User: The target is the Transcriptional repressor PaaX-like C-terminal domain-containing protein from Candidatus Shapirobacteria.

Target sequence: MRQEKFADEERLNDSILISSLGKDGTIGNQDLSDLLVNVYKLTDLNEKYKNYILTVKENKSTKEQLIFHYLNILGNDPQLPFPLLPEWWLGNTAFKHFYKISH

Starting minibinder: DEAYAFFAVDRRKRDEVFREVAERFGLSEEELRELVDVVENSRYPSFIYEIKNHLAWIRIEGNVLLIYVGKKEDVEEDFESLRGLPYIKSR

Folding the sequences together gives this model.
């Protein structure tokens, strides 16, 4: 194994990954996205945001219940920058609902 | 003029990460090391740091270090959805 770099086009080792948006290798955005989903359990977290959105749309909860619900989910969210999130991510949509409720 | 993600699963490689970030963005390797130490010793596993004209999102979870960094003008919209994270301007 050779010294690794922060771009997969630079053939970095197994311990360090560099990804730029628009890269040309297998360790780029795609491999990084899969790793992040597994490390941070983004699928499970996304289901919680999905359920929050459904709860908001049911329109049967108080404002305080919806605020508490969102903040509980957010407290376990690593809050990755947008480009590192999978395309199916619902956290931003959940935030838009939360923003309307709290303002 | 782009954003980069730096991901290290091995603590022994962190100095190499700091060197790569500093070299690519003209930043201080020592300042980056100090900021990571702050994150590692804090209650919050991640922070947003403003270093000169750059923004860096830093997260530590166990041995894993993740840094997402770019020029402020290039990446500030990428952080727009982040909620409640500490924002620290470096000295």
């Amino acid at each position: 194994m050779r010294q690794e770099k922060f771009a997969d086009e630079e053939r970095l080792n197994d311990s360090i990954l560099i990804s730029s948006l628009g890269k040309d290798g297998t360790i780029g955005n795609q491999d990084l996205s899969d790793l992040l989903v597994n490390v941070y359990k983004l699928t499970d977290l996304n289901e919680k945001y999905k359920n929050y959105i459904l709860t908001v749309k049911e329109n049967k909860s108080t404002k305080e219940q919806l605020i508490f619900h969102y903040l509980n989910i957010l407290g376990n969210d690593p809050q990755l920058p947008f480009p590192l999130l999978p395309e199916w991510w619902l956290g931003n949509t959940a935030f838009k609902h939360f923003y309307k409720i709290s303002h | 003029d782009e954003a980069y993600a730096f991901f290290a699963v091995d603590r022994r490689k962190r100095d190499e990460v700091f060197r790569e970030v500093a070299e690519r963005f003209g930043l201080s390797e020592e300042e980056l090391r100090e900021l990571v130490d702050v994150v590692e010793n804090s209650r919050y596993p991640s922070f947003i740091y403003e270093i000169k004209n750059h923004l860096a999102w830093i997260r530590i979870e166990g041995n894993v270090l993740l840094i997402y960094v770019g020029k402020k003008e290039d990446v500030e919209e990428d952080f727009e959805s982040l909620r409640g994270l500490p924002y620290i301007k470096s000295r």

All structures and effects here are computed predictions, not measurements.

In the binder, Glu2 grazes target Ser20 and Leu21, while Tyr68 rests against target Pro81, Pro83 and Leu84. What do p.Glu2Val and p.Tyr68Ile do together?

Advisor: The design ranks lower, so the starting sequence remains the template. No reliable binding pose emerges. Isoleucine may cover those prolines less well than an aromatic ring, but the two changes cannot be separated here.

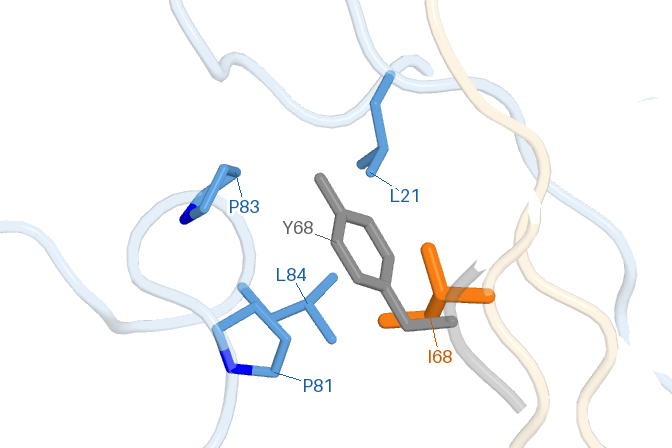
The p.Tyr68Ile change beside target Leu21, Pro81, Pro83 and Leu84, with the old side chain gray, the new one orange and target residues blue. Here and below, any dashes link polar atoms that lie close in one sampled model; the text counts only contacts that most of the models share.

User: Binder Val9 touches target Ser15 and shares a backbone hydrogen bond with it. How does p.Val9Ile fare?

Advisor: It comes out ahead in the prediction and becomes the template. Ile9 keeps both interactions, and binder Asp1 gains a salt bridge to target Lys23. The extra carbon may improve the fit, although the local contacts reveal no clear cause.

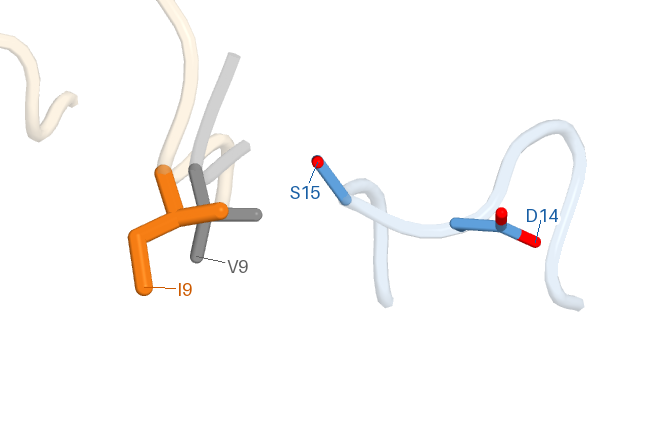
The p.Val9Ile change near target Asp14 and Ser15.

User: What about p.Arg59Trp with p.Leu82Phe? Binder Arg59 lies against target Tyr40 and Pro78, and binder Leu82 against target Gln79.

Advisor: The calculation strongly disfavors the pair. Trp59 keeps both neighbors, but the binder's new Phe82 hardly reaches Gln79. Binder Leu66 also loses target Leu36, and the Asp1 salt bridge disappears. Either rigid ring may fit less well than the flexible side chain it replaces.

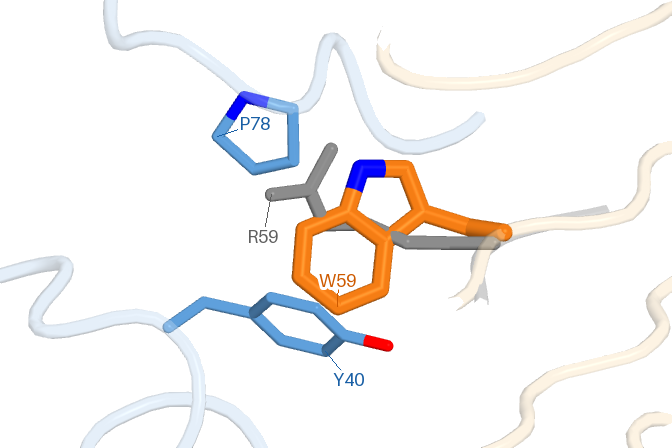
The p.Arg59Trp change beside target Tyr40 and Pro78.

User: Suppose p.Arg59Phe accompanies p.Arg83Ala. Binder Arg83 contacts target Leu74 and Phe95 and makes a backbone hydrogen bond to target Gln79.

Advisor: This design ranks far lower, with no dependable pose. Arginine's long stem can cover hydrophobic surface that alanine cannot reach, which may matter at 83, though position 59 could equally be responsible.

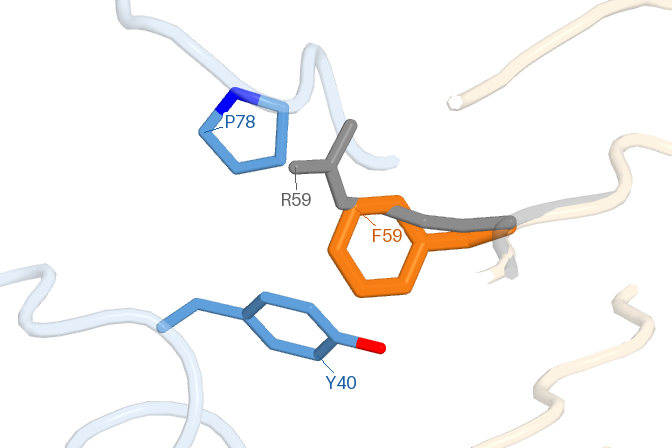
The p.Arg59Phe change near target Tyr40 and Pro78, with the variant laid onto the earlier pose.

User: Binder Glu2 now touches target Gln3, and binder Ser46 skims target Pro78. What happens with p.Glu2Met and p.Ser46Trp?

Advisor: They come out behind. The binder shifts, with Met2 only brushing target Leu21 and Trp46 only brushing Pro78 and Gln79. Binder Glu61 gains target Tyr40, but the Asp1 salt bridge and binder Ala3's backbone bond to Leu21 are lost. Apparently neither hydrophobic side chain finds much surface to bury.

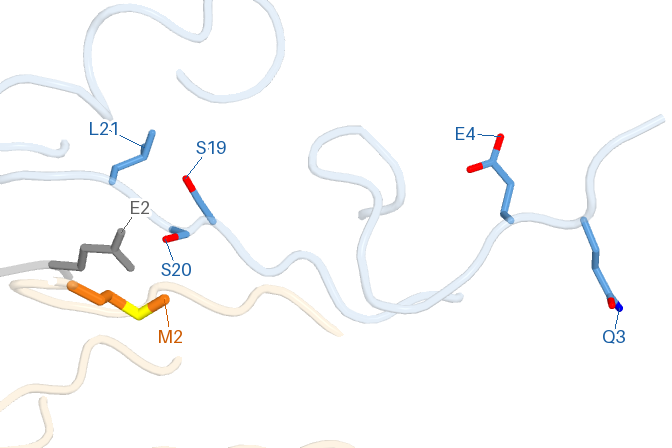
The p.Glu2Met change near target Gln3, Glu4, Ser19, Ser20 and Leu21.

User: And p.Ala3Val, at the residue making that backbone bond to target Leu21?

Advisor: The ranking is essentially unchanged, and the template stays. Val3 keeps the bond and nestles against Leu21, while binder Val64 gains target Val39. The Asp1 salt bridge and binder Leu85's contact with target Gln79 drop out, so gains and losses may cancel.

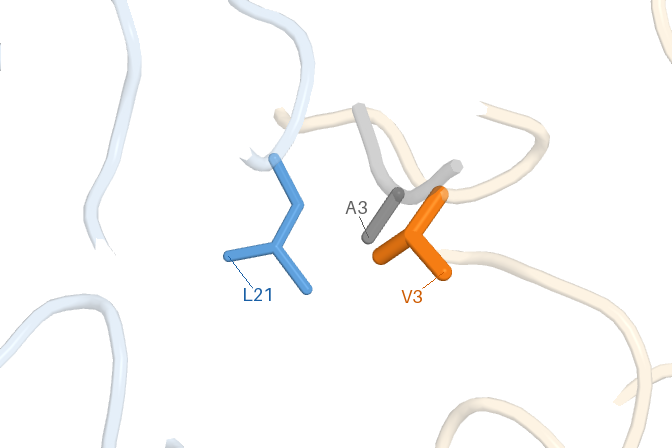
The p.Ala3Val change beside target Leu21.

User: How about p.Glu2Pro with p.Ser90Ala? Binder Glu2 touches target Gln3, while binder Ser90 has no lasting partner.

Advisor: The calculation favors this design, and both changes enter the template. Pro2 just grazes target Leu21, and Ala90 stays free of steady contacts. In a shifted pose, binder Phe6 meets target Leu32 and Leu84, and binder Glu61 hydrogen bonds to target Tyr40. The Asp1 salt bridge and binder Ala5's backbone bond to target Ser19 are lost. Proline might stiffen the binder's tip, but neither change can be credited alone.

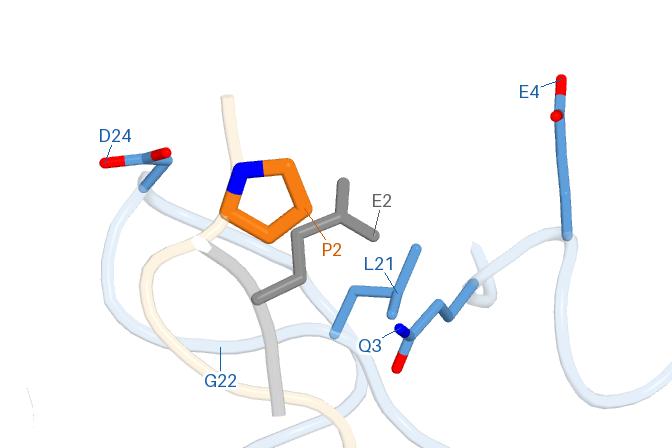
The p.Glu2Pro change near target Gln3, Glu4, Leu21, Gly22 and Asp24.

User: Binder Ile9 now sits against target Ser15 and Ile16. What does p.Ile9Val do?

Advisor: It ranks lower, so Ile9 stays. Valine contacts target Leu17 instead, and binder Tyr4 picks up target Pro83. Isoleucine has now beaten valine in two backgrounds, suggesting that extra reach helps along this target strand.

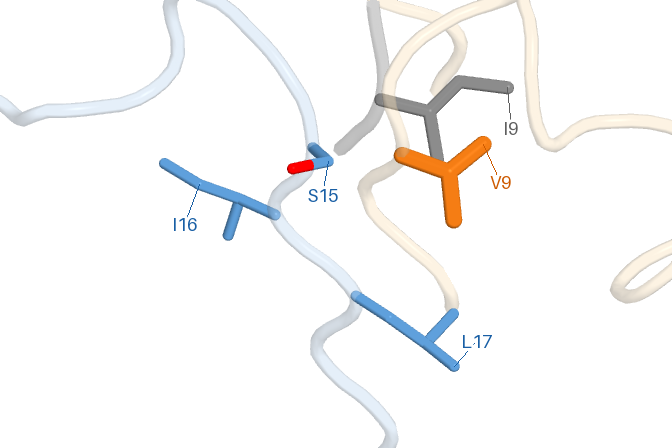
The p.Ile9Val change beside target Ser15, Ile16 and Leu17.

User: Consider p.Ala3Glu with p.Asp78Glu. Binder Ala3 lightly touches target Gly22, while binder Asp78 bonds backbone to backbone with target Phe82 and leans on target Pro83.

Advisor: The pair falls far behind, and the prediction settles on no trustworthy pose. Glutamate keeps the charge at 78 but is longer, which may disturb a close backbone approach. The added charge at 3 is another possible cause.

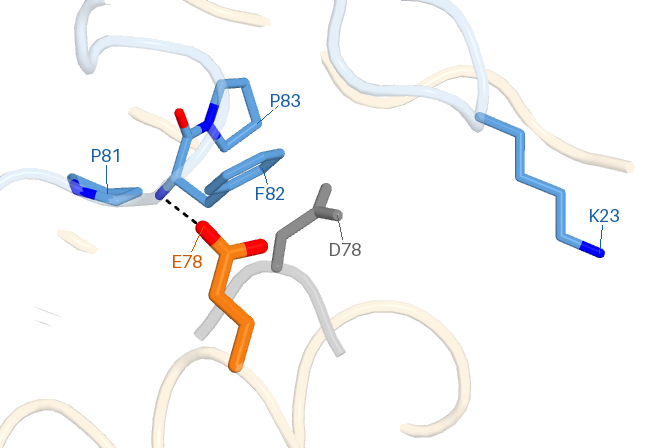
The p.Asp78Glu change near target Lys23, Pro81, Phe82 and Pro83.

User: What if p.Asp78Val comes with p.Phe79Ala? Binder Phe79 rests on target Pro81, next to Asp78's partners.

Advisor: This design is heavily disfavored, and its placement is uncertain. Alanine removes a ring well suited to covering proline, while branched valine may distort the helix at 78. Either could spoil the fit to this target loop.

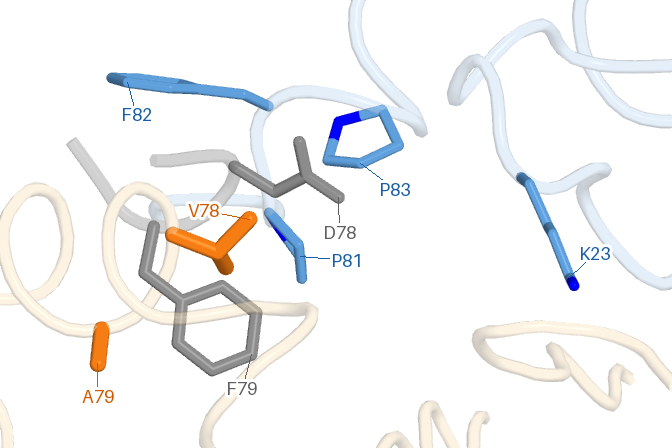
The p.Asp78Val and p.Phe79Ala changes near target Lys23, Pro81, Phe82 and Pro83.

User: Binder Phe6 lies against target Leu32 and Leu84. How does p.Phe6Gln compare?

Advisor: It ranks much lower. The binder moves, leaving Gln6 in faint contact with target Ile16 and Leu17. Binder Phe7 gains target Leu35, but binder Glu61 and Leu66 both lose target Tyr40. A polar amide is probably a poor substitute for a ring on such a hydrophobic face.

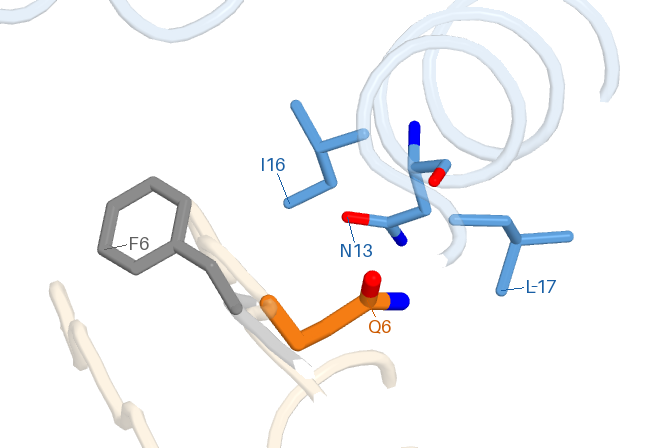
The p.Phe6Gln change near target Asn13, Ile16 and Leu17, with the old binder laid onto the new pose.

User: What about p.Ile9Arg and p.Glu20Ala? Binder Ile9 contacts target Ser15 and Ile16, and binder Glu20 has no steady partner.

Advisor: The design comes out about level, so the template is kept. Arg9 forms a salt bridge with target Asp14 and a backbone bond with Ser15, while Ala20 skims target Ile18. As the pose shifts, binder Ala5 and Phe7 gain backbone bonds to target Ser19 and Leu17. However, binder Phe6 leaves its two leucines and binder Glu61 loses its hydrogen bond to target Tyr40, perhaps offsetting the gains.

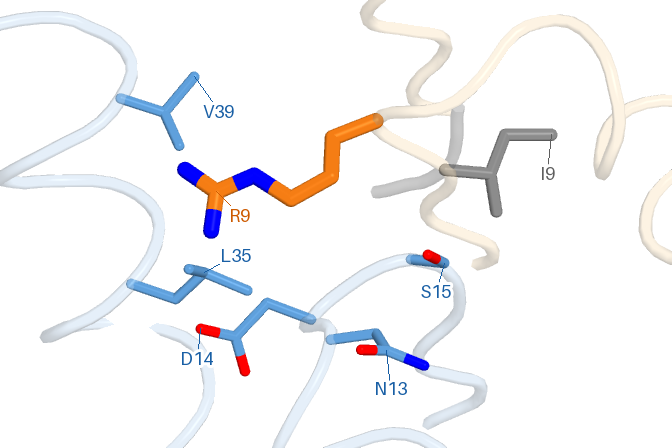
The p.Ile9Arg change near target Asn13, Asp14, Ser15, Leu35 and Val39, with the old binder laid onto the new pose.

User: Binder Glu16 makes no persistent target contact in this template. What follows from p.Glu16Lys?

Advisor: The calculation disfavors it. Lys16 finds no partner either, and binder Ile9 loses its hold on target Ser15. Reversing the charge may act indirectly, but the contacts do not establish why.

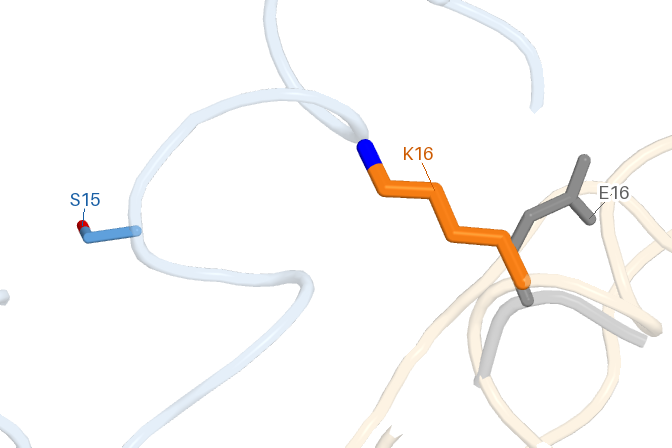
The p.Glu16Lys change near target Ser15.

User: How does p.Tyr68Leu fare, where binder Tyr68 covers target Pro81, Pro83 and Leu84?

Advisor: It ranks far lower and yields no convincing pose. This change stands alone and agrees with the earlier design containing Ile68. Hydrophobicity by itself seems insufficient, and the patch probably needs tyrosine's broad, flat ring.

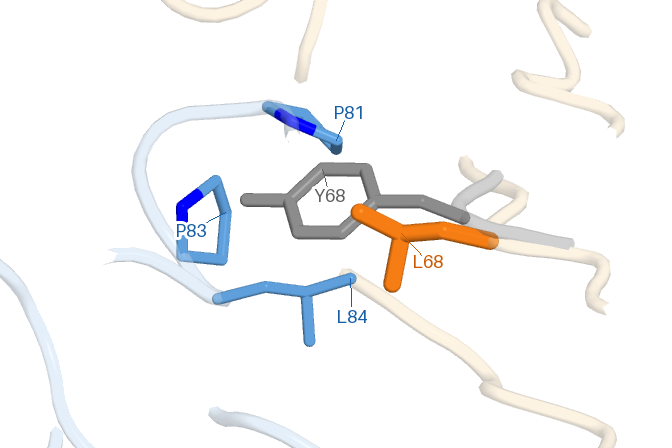
The p.Tyr68Leu change beside target Pro81, Pro83 and Leu84.

User: Binder Ala8 brushes target Ile16 and Leu17, and binder Lys13 touches target Asp14. What do p.Ala8Thr and p.Lys13Ser do?

Advisor: They come out ahead, and both join the template. Thr8 hydrogen bonds to the backbone of target Ser15, and Ser13 sits against Ile16. The pose shifts, bringing binder Phe7 and Leu66 onto target Leu36, while binder Phe6 leaves Leu32 and Leu84 and binder Ile9 leaves Ser15. The new hydroxyl bond and the smaller side chain at 13 may together seat the target strand better.

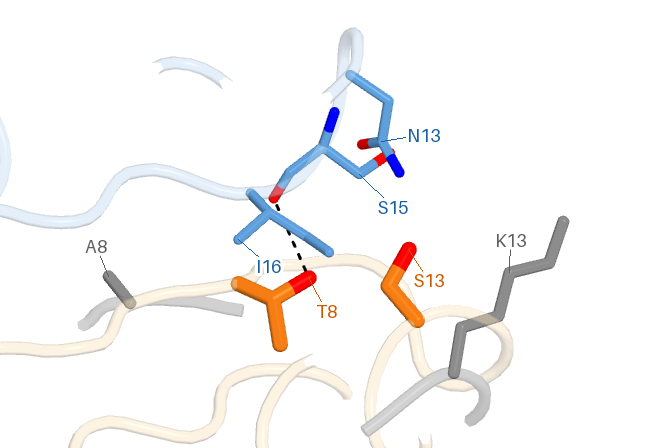
The p.Ala8Thr and p.Lys13Ser changes near target Asn13, Ser15 and Ile16, with the old binder laid onto the new pose.

User: And p.Ala3Asn with p.Tyr4Val? Binder Ala3 has its backbone bond to target Leu21 again, and binder Tyr4 lies over target Ser20.

Advisor: This design drops far behind. Asn3 keeps the bond and adds contact with Leu21, but Val4 only grazes target Ile18, Ser19 and Ser20. Farther away, binder Ser81 loses target Phe82, and binder Arg83 loses a hydrogen bond to target Asn92. Removing the ring is a plausible cause, though asparagine may contribute.

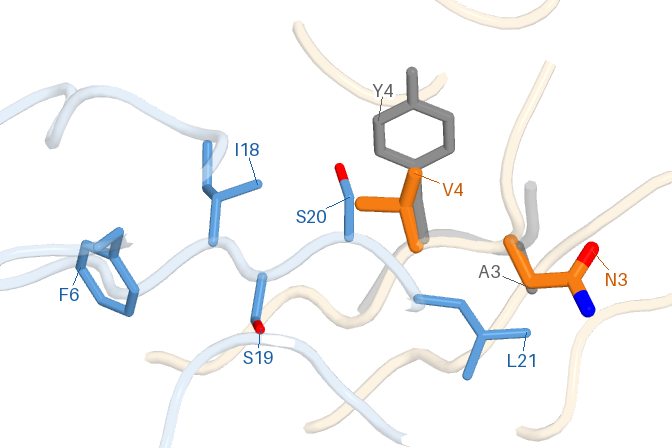
The p.Ala3Asn and p.Tyr4Val changes near target Phe6, Ile18, Ser19, Ser20 and Leu21.

User: Binder Glu16 now hydrogen bonds to target Asn13 and touches target Ile16, while binder Glu61 skims target Tyr40. What happens with p.Glu16Asp and p.Glu61Asn?

Advisor: The pair is strongly disfavored. Asp16 keeps Ile16 but seems too short to reach Asn13, and Asn61 remains marginal. Binder Glu20 ends up near target Glu10, a potentially repulsive pairing. Binder Leu66 gains target Leu84, but Ser81's bond to target Phe82 and Arg83's contact with target Leu74 vanish. Neither change is isolated.

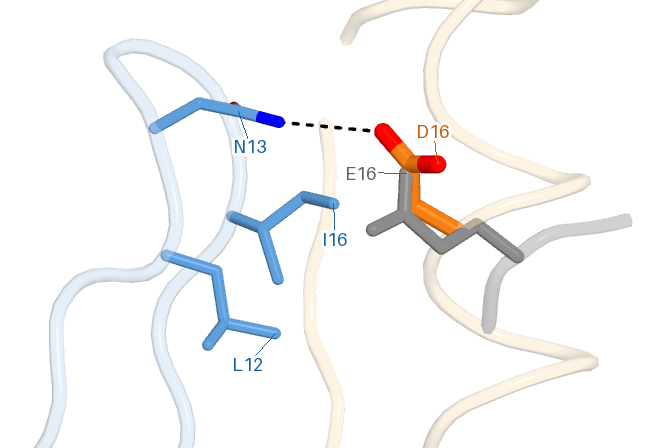
The p.Glu16Asp change near target Leu12, Asn13 and Ile16.

User: What about p.Arg59Glu with p.Leu85Glu? Binder Arg59 spans target Tyr40 and Pro78, and binder Leu85 rests against target Gln79.

Advisor: It ranks much lower. Glu59 retains only Tyr40, and Glu85 scarcely reaches Pro78 and Gln79. Binder Trp57 loses its contact and hydrogen bond with Gln79, and binder Ser81 loses its bond to target Phe82. Two new carboxylates probably suit this largely nonpolar loop poorly.

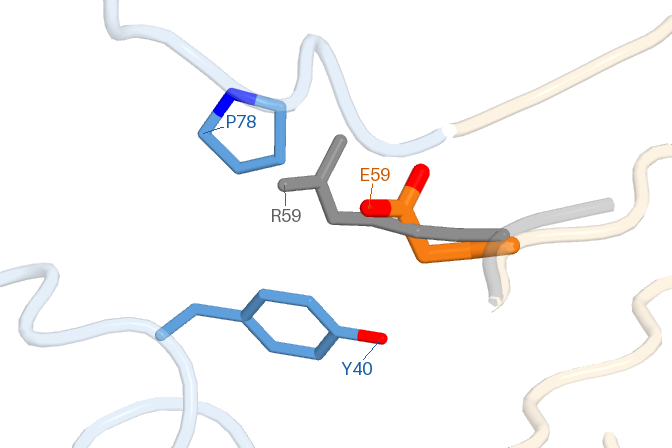
The p.Arg59Glu change beside target Tyr40 and Pro78.

User: Which design is best overall?

Advisor: The template carrying p.Glu2Pro, p.Ala8Thr, p.Val9Ile, p.Lys13Ser and p.Ser90Ala ranks far above the start, with a confidently predicted interface.

Final sequence: DPAYAFFTIDRRSRDEVFREVAERFGLSEEELRELVDVVENSRYPSFIYEIKNHLAWIRIEGNVLLIYVGKKEDVEEDFESLRGLPYIKAR

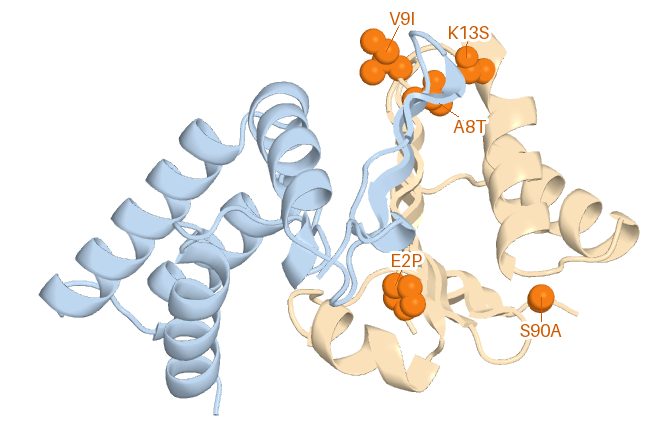
The whole final complex, with the target pale blue, the binder pale orange and side chains that differ from the start as orange spheres.

User: What does this target want from a binder?

Advisor: The predictions favor a strand that pairs with the target's, binder residues 3, 5 and 7 bonding to the backbone of target Leu21, Ser19 and Leu17. Binder Phe6 and Phe7 supply hydrophobic rings, and isoleucine is preferred to valine at 9. Thr8 and Ser13 are favored as a pair, and Glu16 is best kept, reaching target Asn13.

The target's loop from Pro78 to Leu84 draws aromatic cover from binder Trp57, Tyr68 and Phe79, while binder Val64 and Leu66 meet the target helix bearing Leu36, Val39 and Tyr40. Changes made only in pairs suggest, less firmly, keeping binder Tyr4, Arg59, Asp78, Phe79 and Arg83.

Above all, the predictions argue against glutamine at 6 and aliphatic replacements at 68. They also discourage a positive charge at 16 and, more tentatively, new acidic side chains facing the target's proline-rich loop.